# Side-chain replacements in a nanobody against an ArsR family regulator

The site on this ArsR family transcriptional regulator from Bacillota posed a mixed chemical problem. Its strands presented tyrosine, histidine and glutamine side chains, while its loops carried both acidic and basic groups. A nanobody had to cover this surface while compensating the polar groups for any water it displaced.

Target sequence: MWRNIGGVSVKKTLAITKALADENRLRIIMMVKDREACVCQIVEVIGNAPSTVSKHLSILKAAGLLDSYKQGRWIYYHRPARPSTAVEMALNFVFDSLKDSEVIAQDRLVGKVVCEQDPEELTKWQRER

Starting nanobody sequence: QVQLVESGGGLVQPGRSLRLSCAASGYTVSDSAMAWYRQAPGKQRELVASIFITGVTDYADSVKGRFTISRDNGKNTVYLQMNSLKPEDTAVYYCNVFFNDYWGQGTQVTVSS

Predicted starting complex, target first:
């Protein structure tokens, strides 16, 4: 009985901490802090295979650390608009902890260029390389 | 320097409508997602509506079907059309550039008999 009560709270917290326990998922969180991005844009910045990036996004969304919307055939990811208290605290921890990270600064430089590209053309280029 | 100025608030009876405006200067409203937030006395600020760069909109469940966010690029202005207003819509309404530090000063909406 106690496990069901504590397990619900513990399980939700565990899902958040597990989702945060990956370098590339932290980079994705920082990438969409201030701007929406589609999978192709995230792939270009992170450098992982598209299927790997999609899995990261699924894990983050299931933990409540991202939201998404569809526009045409593309799915755009962004920080959650209405995070739970636990998610909000977790995101603020990541934002504050990584604000001066050299890796994040480099990601932002690449992201400025990538986010101005047409997702259709960027996806085509990625498939042909 | 970025400046957001909200207007259009006021005191209205339940069931009435108001249109809020958010005029931007030093920033182009089509360059990012834009949002309306509200804060009622004793409550935390909550997201009411957003309009993404692509034009896709999203709404809090409490306002869906009653509120409409829109953007007029020619006037560099974001709007919130609020229909069928309820007492629980009473709050200060703020315009915001999507999760950034660019906030307006707010406009008061009071829905009361």
């Amino acid at each position: 009985m106690w496990r069901n009560i504590g397990g619900v709270s513990v399980k939700k917290t565990l899902a958040i901490t597990k989702a945060l326990a990956d370098e590339n998922r932290l980079r994705i969180i920082m990438m969409v802090k201030d701007r929406e991005a589609c999978v192709c844009q995230i792939v270009e910045v992170i450098g992982n295979a598209p299927s790997t990036v999609s899995k990261h996004l699924s894990i983050l969304k299931a933990a409540g650390l991202l939201d998404s919307y569809k526009q045409g055939r593309w799915i755009y990811y962004h920080r959650p608009a209405r995070p739970s208290t636990a998610v909000e605290m977790a995101l603020n921890f990541v934002f504050d902890s990584l604000k001066d990270s050299e890796v994040i600064a480099q990601d932002r430089l690449v992201g400025k260029v990538v986010c101005e590209q047409d997702p259709e053309e960027l996806t085509k280029w990625q498939r042909e390389r | 320097q970025v400046q957001l100025v909200e207007s259009g608030g006021g005191l209205v009876q339940p069931g009435r409508s108001l249109r809020l405006s958010c005029a931007a200067s030093g920033y182009t409203v089509s360059d990012s997602a834009m949002a309306w937030y509200r804060q009622a006395p004793g409550k935390q600020r909550e997201l009411v509506a957003s309009i993404f760069i692509t034009g896709v909109t999203d709404y809090a469940d409490s306002v869906k079907g009653r509120f409409t966010i829109s953007r007029d690029n020619g006037k560099n202005t974001v709007y919130l059309q609020m229909n069928s207003l309820k007492p629980e819509d009473t709050a200060v309404y703020y315009c915001n550039v999507f999760f950034n530090d660019y906030w307006g000063q707010g406009t008061q909406v009071t829905v009361s008999s």

All structures were modeled, so every effect on binding is a prediction rather than a measurement. A script chose the replacements and applied each set to the best design so far, called the incumbent. Residues are numbered sequentially along each chain, not by an antibody scheme.

## 1. T54I + F99D

In the starting nanobody, Thr54 of CDR2 hydrogen-bonded to target Tyr69 and lay against Tyr69, Gln71 and Tyr76, while Phe99 of CDR3 rested on target Arg79. With both replaced, computed binding went down sharply. The mutant could not be placed reliably on the target. Loss of the hydroxyl, loss of the ring, or both may have been responsible.

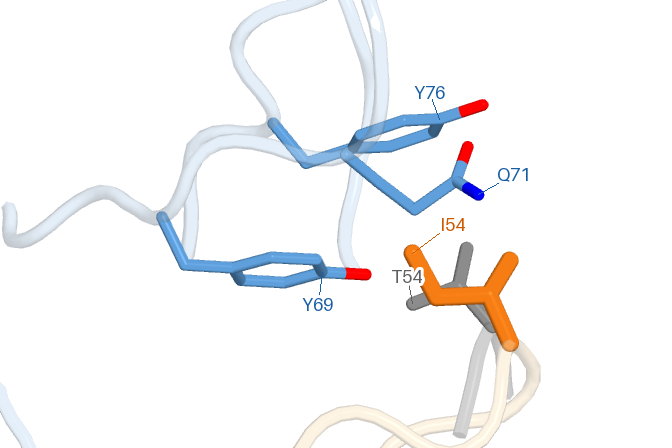
T54I laid onto the earlier pose, with the old side chain gray, the new one orange and target Tyr69, Gln71 and Tyr76 blue. The close-ups each come from a single predicted structure, whose polar contacts are dashed; the text counts only contacts that most of the models share.

## 2. D31E + A33Y

Both replacements fell in CDR1, where Asp31 had no persistent target contact and Ala33 only grazed target Glu36. The pair was computed to be strongly unfavorable, and no dependable binding mode emerged. A tyrosine may have been too bulky for the space around alanine, although its effect was not isolated.

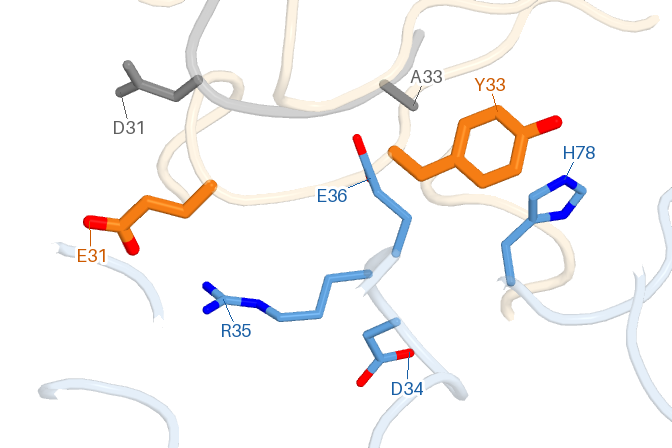
D31E + A33Y with target Asp34, Arg35, Glu36 and His78.

## 3. F52V

The ring of CDR2 Phe52 sat against target Glu36, Tyr69 and His78. Exchanging it for valine sent computed binding far down and left the complex poorly defined. Valine is also hydrophobic, so the loss suggested that this position needed the reach or flat face of a ring.

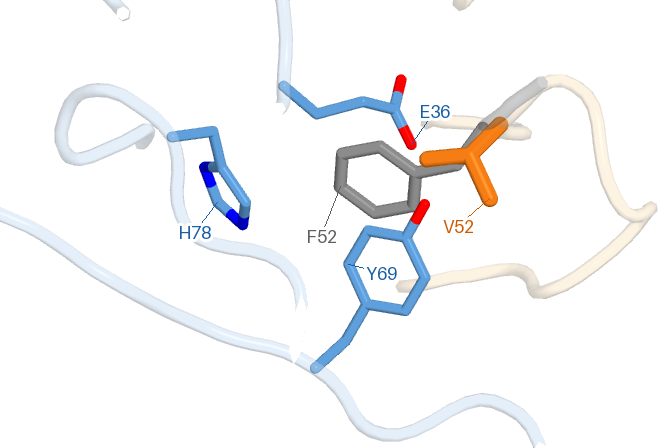
F52V laid onto the earlier pose, with target Glu36, Tyr69 and His78.

## 4. T54V + Y59H

This mutant altered Thr54, the hydrogen-bond partner of target Tyr69, and CDR2 Tyr59, which brushed target Arg82. It was computed to be highly unfavorable, with no reliable placement. Valine has nearly the shape of threonine but lacks its hydroxyl, making the missing hydrogen bond a plausible cause. Y59H could also have contributed.

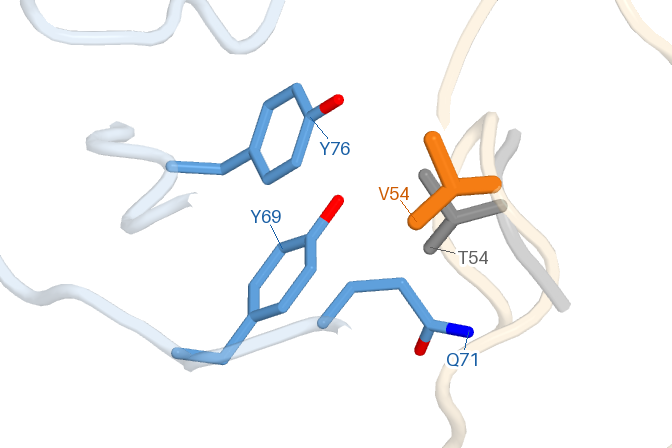
T54V with target Tyr69, Gln71 and Tyr76.

## 5. F52N + F99R

Two nanobody rings gave way to polar side chains: Phe52, which touched target Glu36, Tyr69 and His78, and Phe99, which touched target Arg79. Computed binding went down steeply, and the starting design remained the incumbent. The mutant's orientation was uncertain. Besides removing aromatic surface, the pair may have brought a positive charge too close to Arg79.

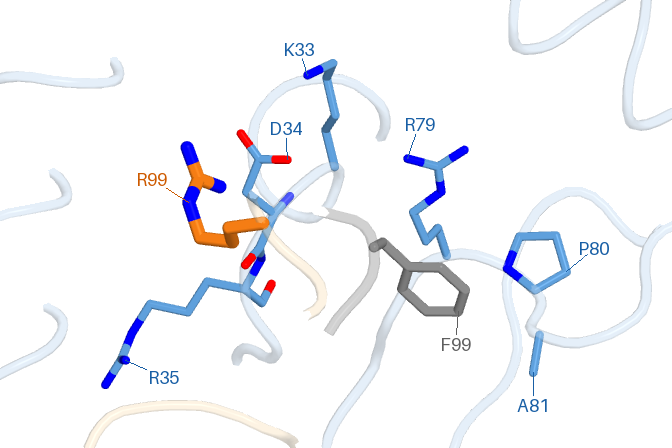
F99R laid onto the earlier pose, with target residues including Lys33, Asp34 and Arg79.

## 6. F52Y

A single hydroxyl was added to the nanobody ring lying against target Glu36, Tyr69 and His78. The replacement was computed to be favorable, and this mutant became the incumbent. Tyr52 kept the same three neighbors. Its hydroxyl may have suited their polar character, but no new hydrogen bond appeared to explain the gain.

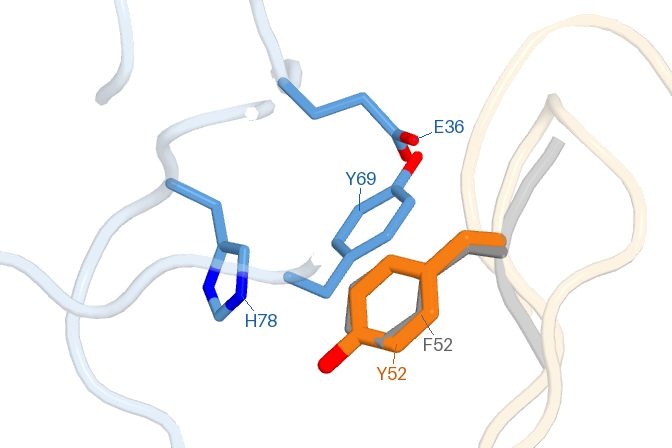
F52Y with target Glu36, Tyr69 and His78.

## 7. Y52G

Glycine removed the whole side chain through which Tyr52 met target Glu36, Tyr69 and His78. Computed binding went down by a wide margin. Gly52 made no lasting contact, and the nanobody adopted a different pose. Together with F52V, this implied that the ring helped to position the binder.

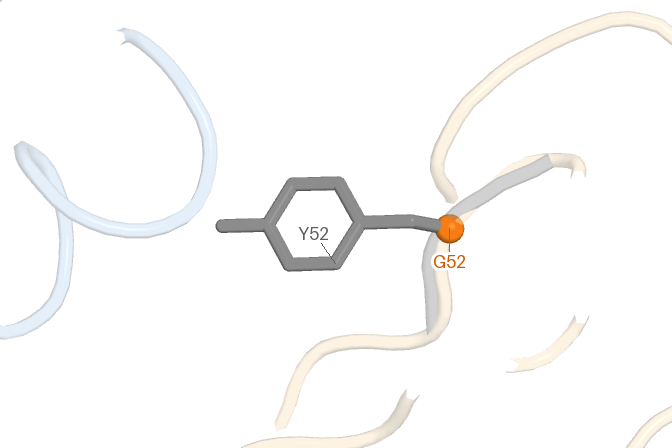
Y52G with the old binder laid onto the new pose and no target residue close enough to be drawn.

## 8. F99Q + N100H

In the incumbent's CDR3, Phe99 lay against target His78 and Arg79, and Asn100 just reached target Asp34. Replacing both was computed to be strongly unfavorable.

Gln99 hydrogen-bonded to target Arg79 and touched Pro83 but left His78, while His100 grazed target Glu88. Elsewhere, nanobody Tyr37 gained a hydrogen bond to the backbone of target Ala81, nanobody Phe98 met His78, and the backbone of nanobody Leu47 lost its hydrogen bond to target Arg82. The new polar contacts apparently did not offset these losses, perhaps because such groups already bond well to water.

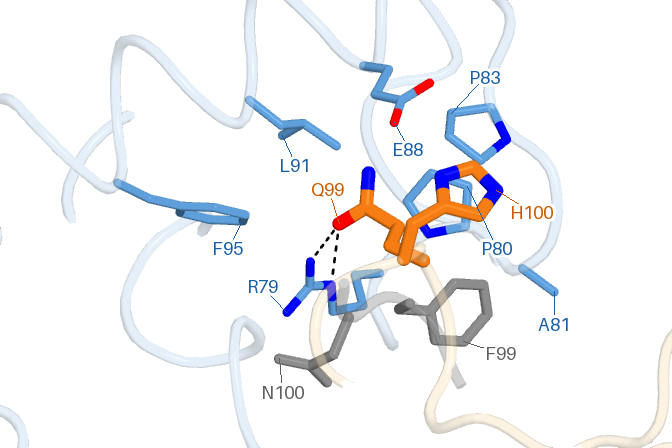
F99Q + N100H with the old binder laid onto the new pose, and target residues including Arg79, Pro83 and Glu88.

## 9. F99W + N100S

The same nanobody positions changed again: Phe99, beside target His78 and Arg79, and Asn100, marginally in contact with target Asp34. Computed binding went up, and both replacements were carried forward. Trp99 retained His78 and Arg79, whereas Ser100 had no consistent partner. The larger indole probably covered those target side chains better, although the gain could not be assigned to either replacement alone.

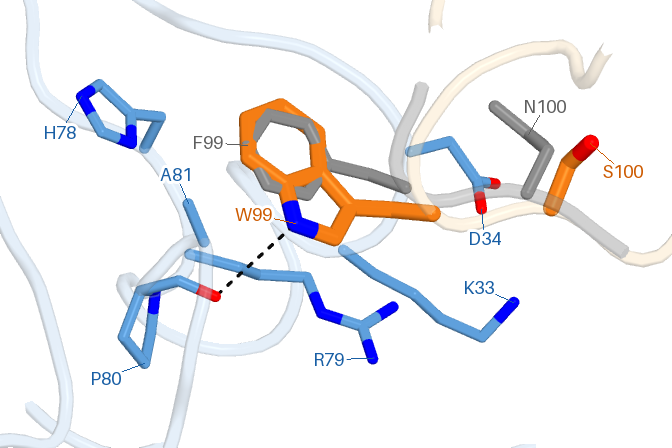
F99W + N100S with target residues including Asp34, His78 and Arg79.

## 10. D58N + F98Y

Asp58 of CDR2 formed a salt bridge with target Arg82, and Phe98 of CDR3 leaned on target Ala81. The mutant was computed to be far less favorable than the incumbent and gave no trustworthy complex. Asparagine keeps the size of aspartate without its charge, so loss of the salt bridge was a likely factor. The added hydroxyl at position 98 may also have fitted poorly.

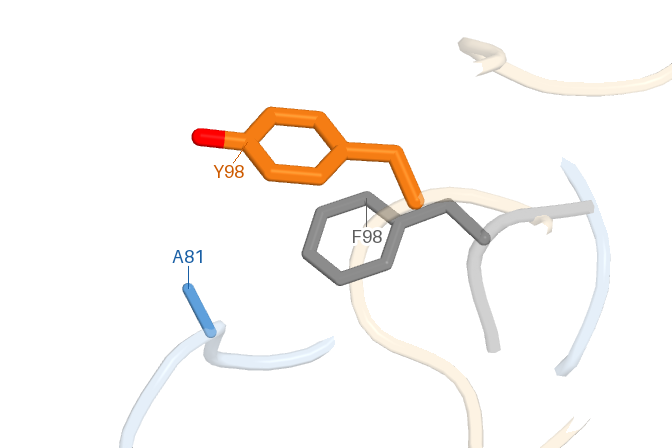
F98Y with target Ala81.

## 11. Y52I + T54V

Branched aliphatic residues replaced Tyr52, which contacted target Glu36, Tyr69 and His78, and Thr54, which hydrogen-bonded to Tyr69 and touched target Gln71 and Tyr76. Computed binding went down heavily, and the model settled on no clear arrangement. The result was consistent with a need for both ring and hydroxyl, without separating the two.

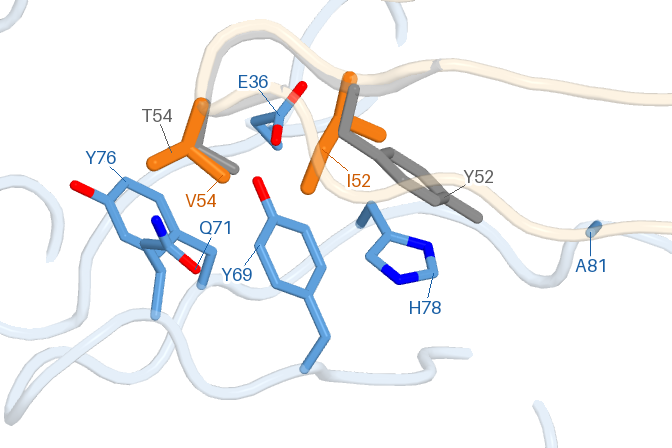
Y52I + T54V laid onto the earlier pose, with target residues including Glu36, Tyr69, Tyr76 and His78.

## 12. I53L + V56P

In CDR2, Ile53 touched target Arg35 and Glu36 and bonded to Glu36 through its backbone, while Val56 lay against target Tyr69 and Gln71. This pair was computed to be favorable and entered the incumbent.

Leu53 kept both interactions with Glu36 but no longer touched Arg35, and Pro56 kept the partners of valine. Nanobody Thr54 exchanged its packing against Tyr69 for a hydrogen bond from its own backbone to that residue. Proline restricts backbone motion and may have steadied a useful loop shape, though leucine could have shared in the effect.

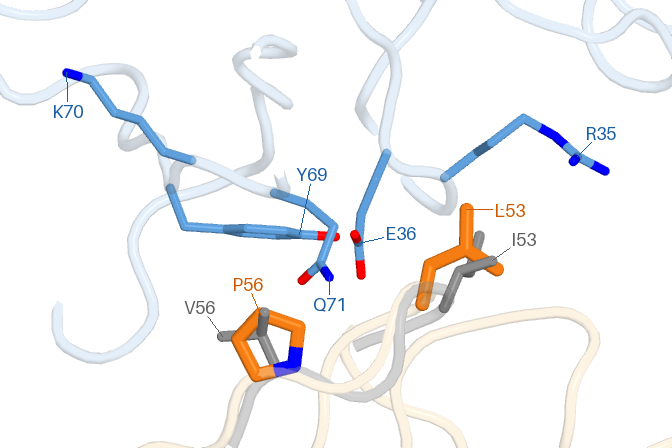
I53L + V56P with target Arg35, Glu36, Tyr69, Lys70 and Gln71.

## 13. P56V + W99Y

Nanobody Pro56, next to target Tyr69 and Gln71, reverted to valine, and Trp99, next to target His78 and Arg79, became tyrosine. Computed binding went down greatly.

Val56 held the same neighbors, nanobody Leu53 reached target Arg35, and nanobody Thr54 lost its backbone hydrogen bond to Tyr69 while regaining the packing. Tyr99 hydrogen-bonded to His78 and the Arg79 backbone but packed only against Arg79. A looser CDR2, a smaller ring at position 99, or both may have outweighed the new bonds.

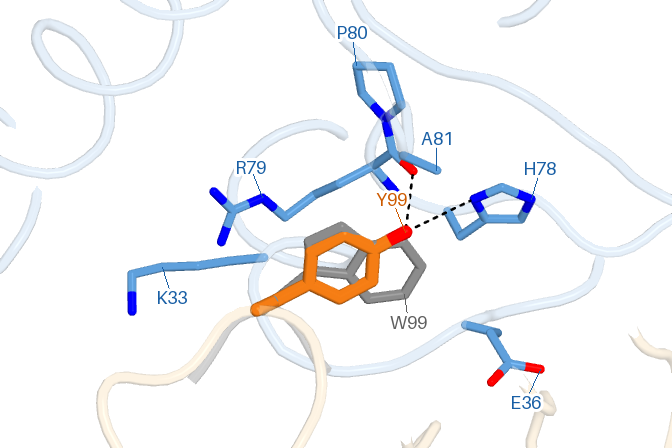
W99Y with target residues including Glu36, His78 and Arg79.

## 14. P56V + D58Y

Pro56 again became valine beside target Tyr69 and Gln71, this time with tyrosine replacing Asp58, the salt-bridge partner of target Arg82. The combination was computed to be very unfavorable, and its docking was unresolved. As with D58N, the negative charge was gone, but added bulk and the loss of proline were also possible causes.

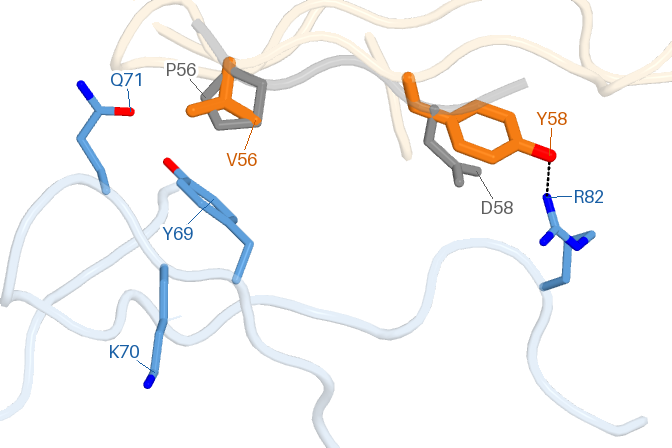
P56V + D58Y with target Tyr69, Lys70, Gln71 and Arg82.

## 15. Y52R + L53I

Arginine replaced the Tyr52 ring that met target Glu36, Tyr69 and His78, and nanobody Leu53, also against Glu36, reverted to isoleucine. Computed binding went far down, with no credible pose. Because Ile53 had been present in earlier incumbents, arginine was the likelier cause. Any attraction to Glu36 apparently could not substitute for a ring.

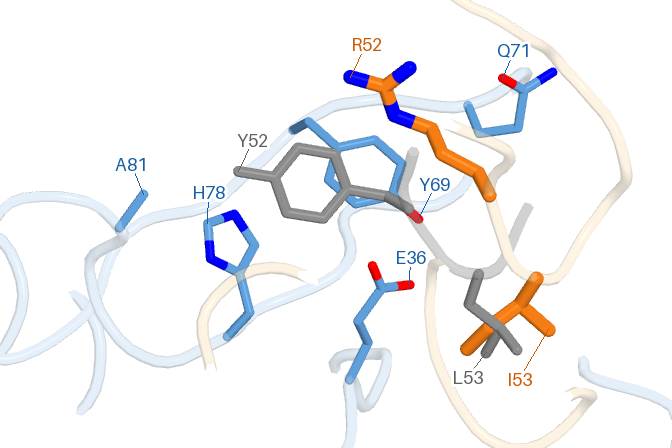
Y52R + L53I with target residues including Glu36, Tyr69 and His78.

## The best design and what the target favored

The best design arose in mutant 12 and carried F52Y + I53L + V56P + F99W + N100S. It was computed to be far more favorable than the start, and its interface was predicted with confidence.

Final nanobody sequence: QVQLVESGGGLVQPGRSLRLSCAASGYTVSDSAMAWYRQAPGKQRELVASIYLTGPTDYADSVKGRFTISRDNGKNTVYLQMNSLKPEDTAVYYCNVFWSDYWGQGTQVTVSS

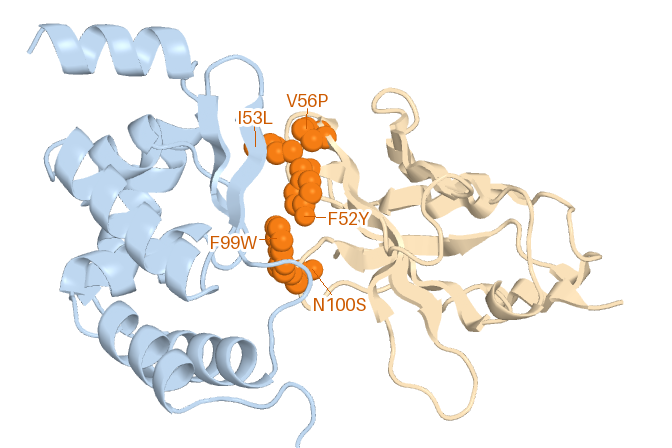
The final complex, with the target pale blue, the binder pale orange and the side chains that differ from the start as orange spheres.

The predictions favored an interface carried mainly by CDR2. The clearest preference, supported by single replacements, was an aromatic ring at position 52, with tyrosine ahead of phenylalanine, against target Glu36, Tyr69 and His78. Evidence elsewhere came from pairs. It pointed to a small hydroxyl-bearing residue, Thr54, bonding to target Tyr69 and Gln71, flanked by nonpolar Leu53 and rigid Pro56, and to an acidic Asp58 opposite target Arg82. In CDR3, it favored a broad ring, Trp99, on target His78 and Arg79. Nanobody Phe98 and framework Leu47 added hydrophobic contact with target Ala81, and Leu47 also touched Arg82.

The predictions argued against nonaromatic residues at position 52 and, less directly, against aliphatic residues at 54, loss of charge at 58, bulk at 33 and trading ring packing at 99 for charge or extra hydrogen bonds.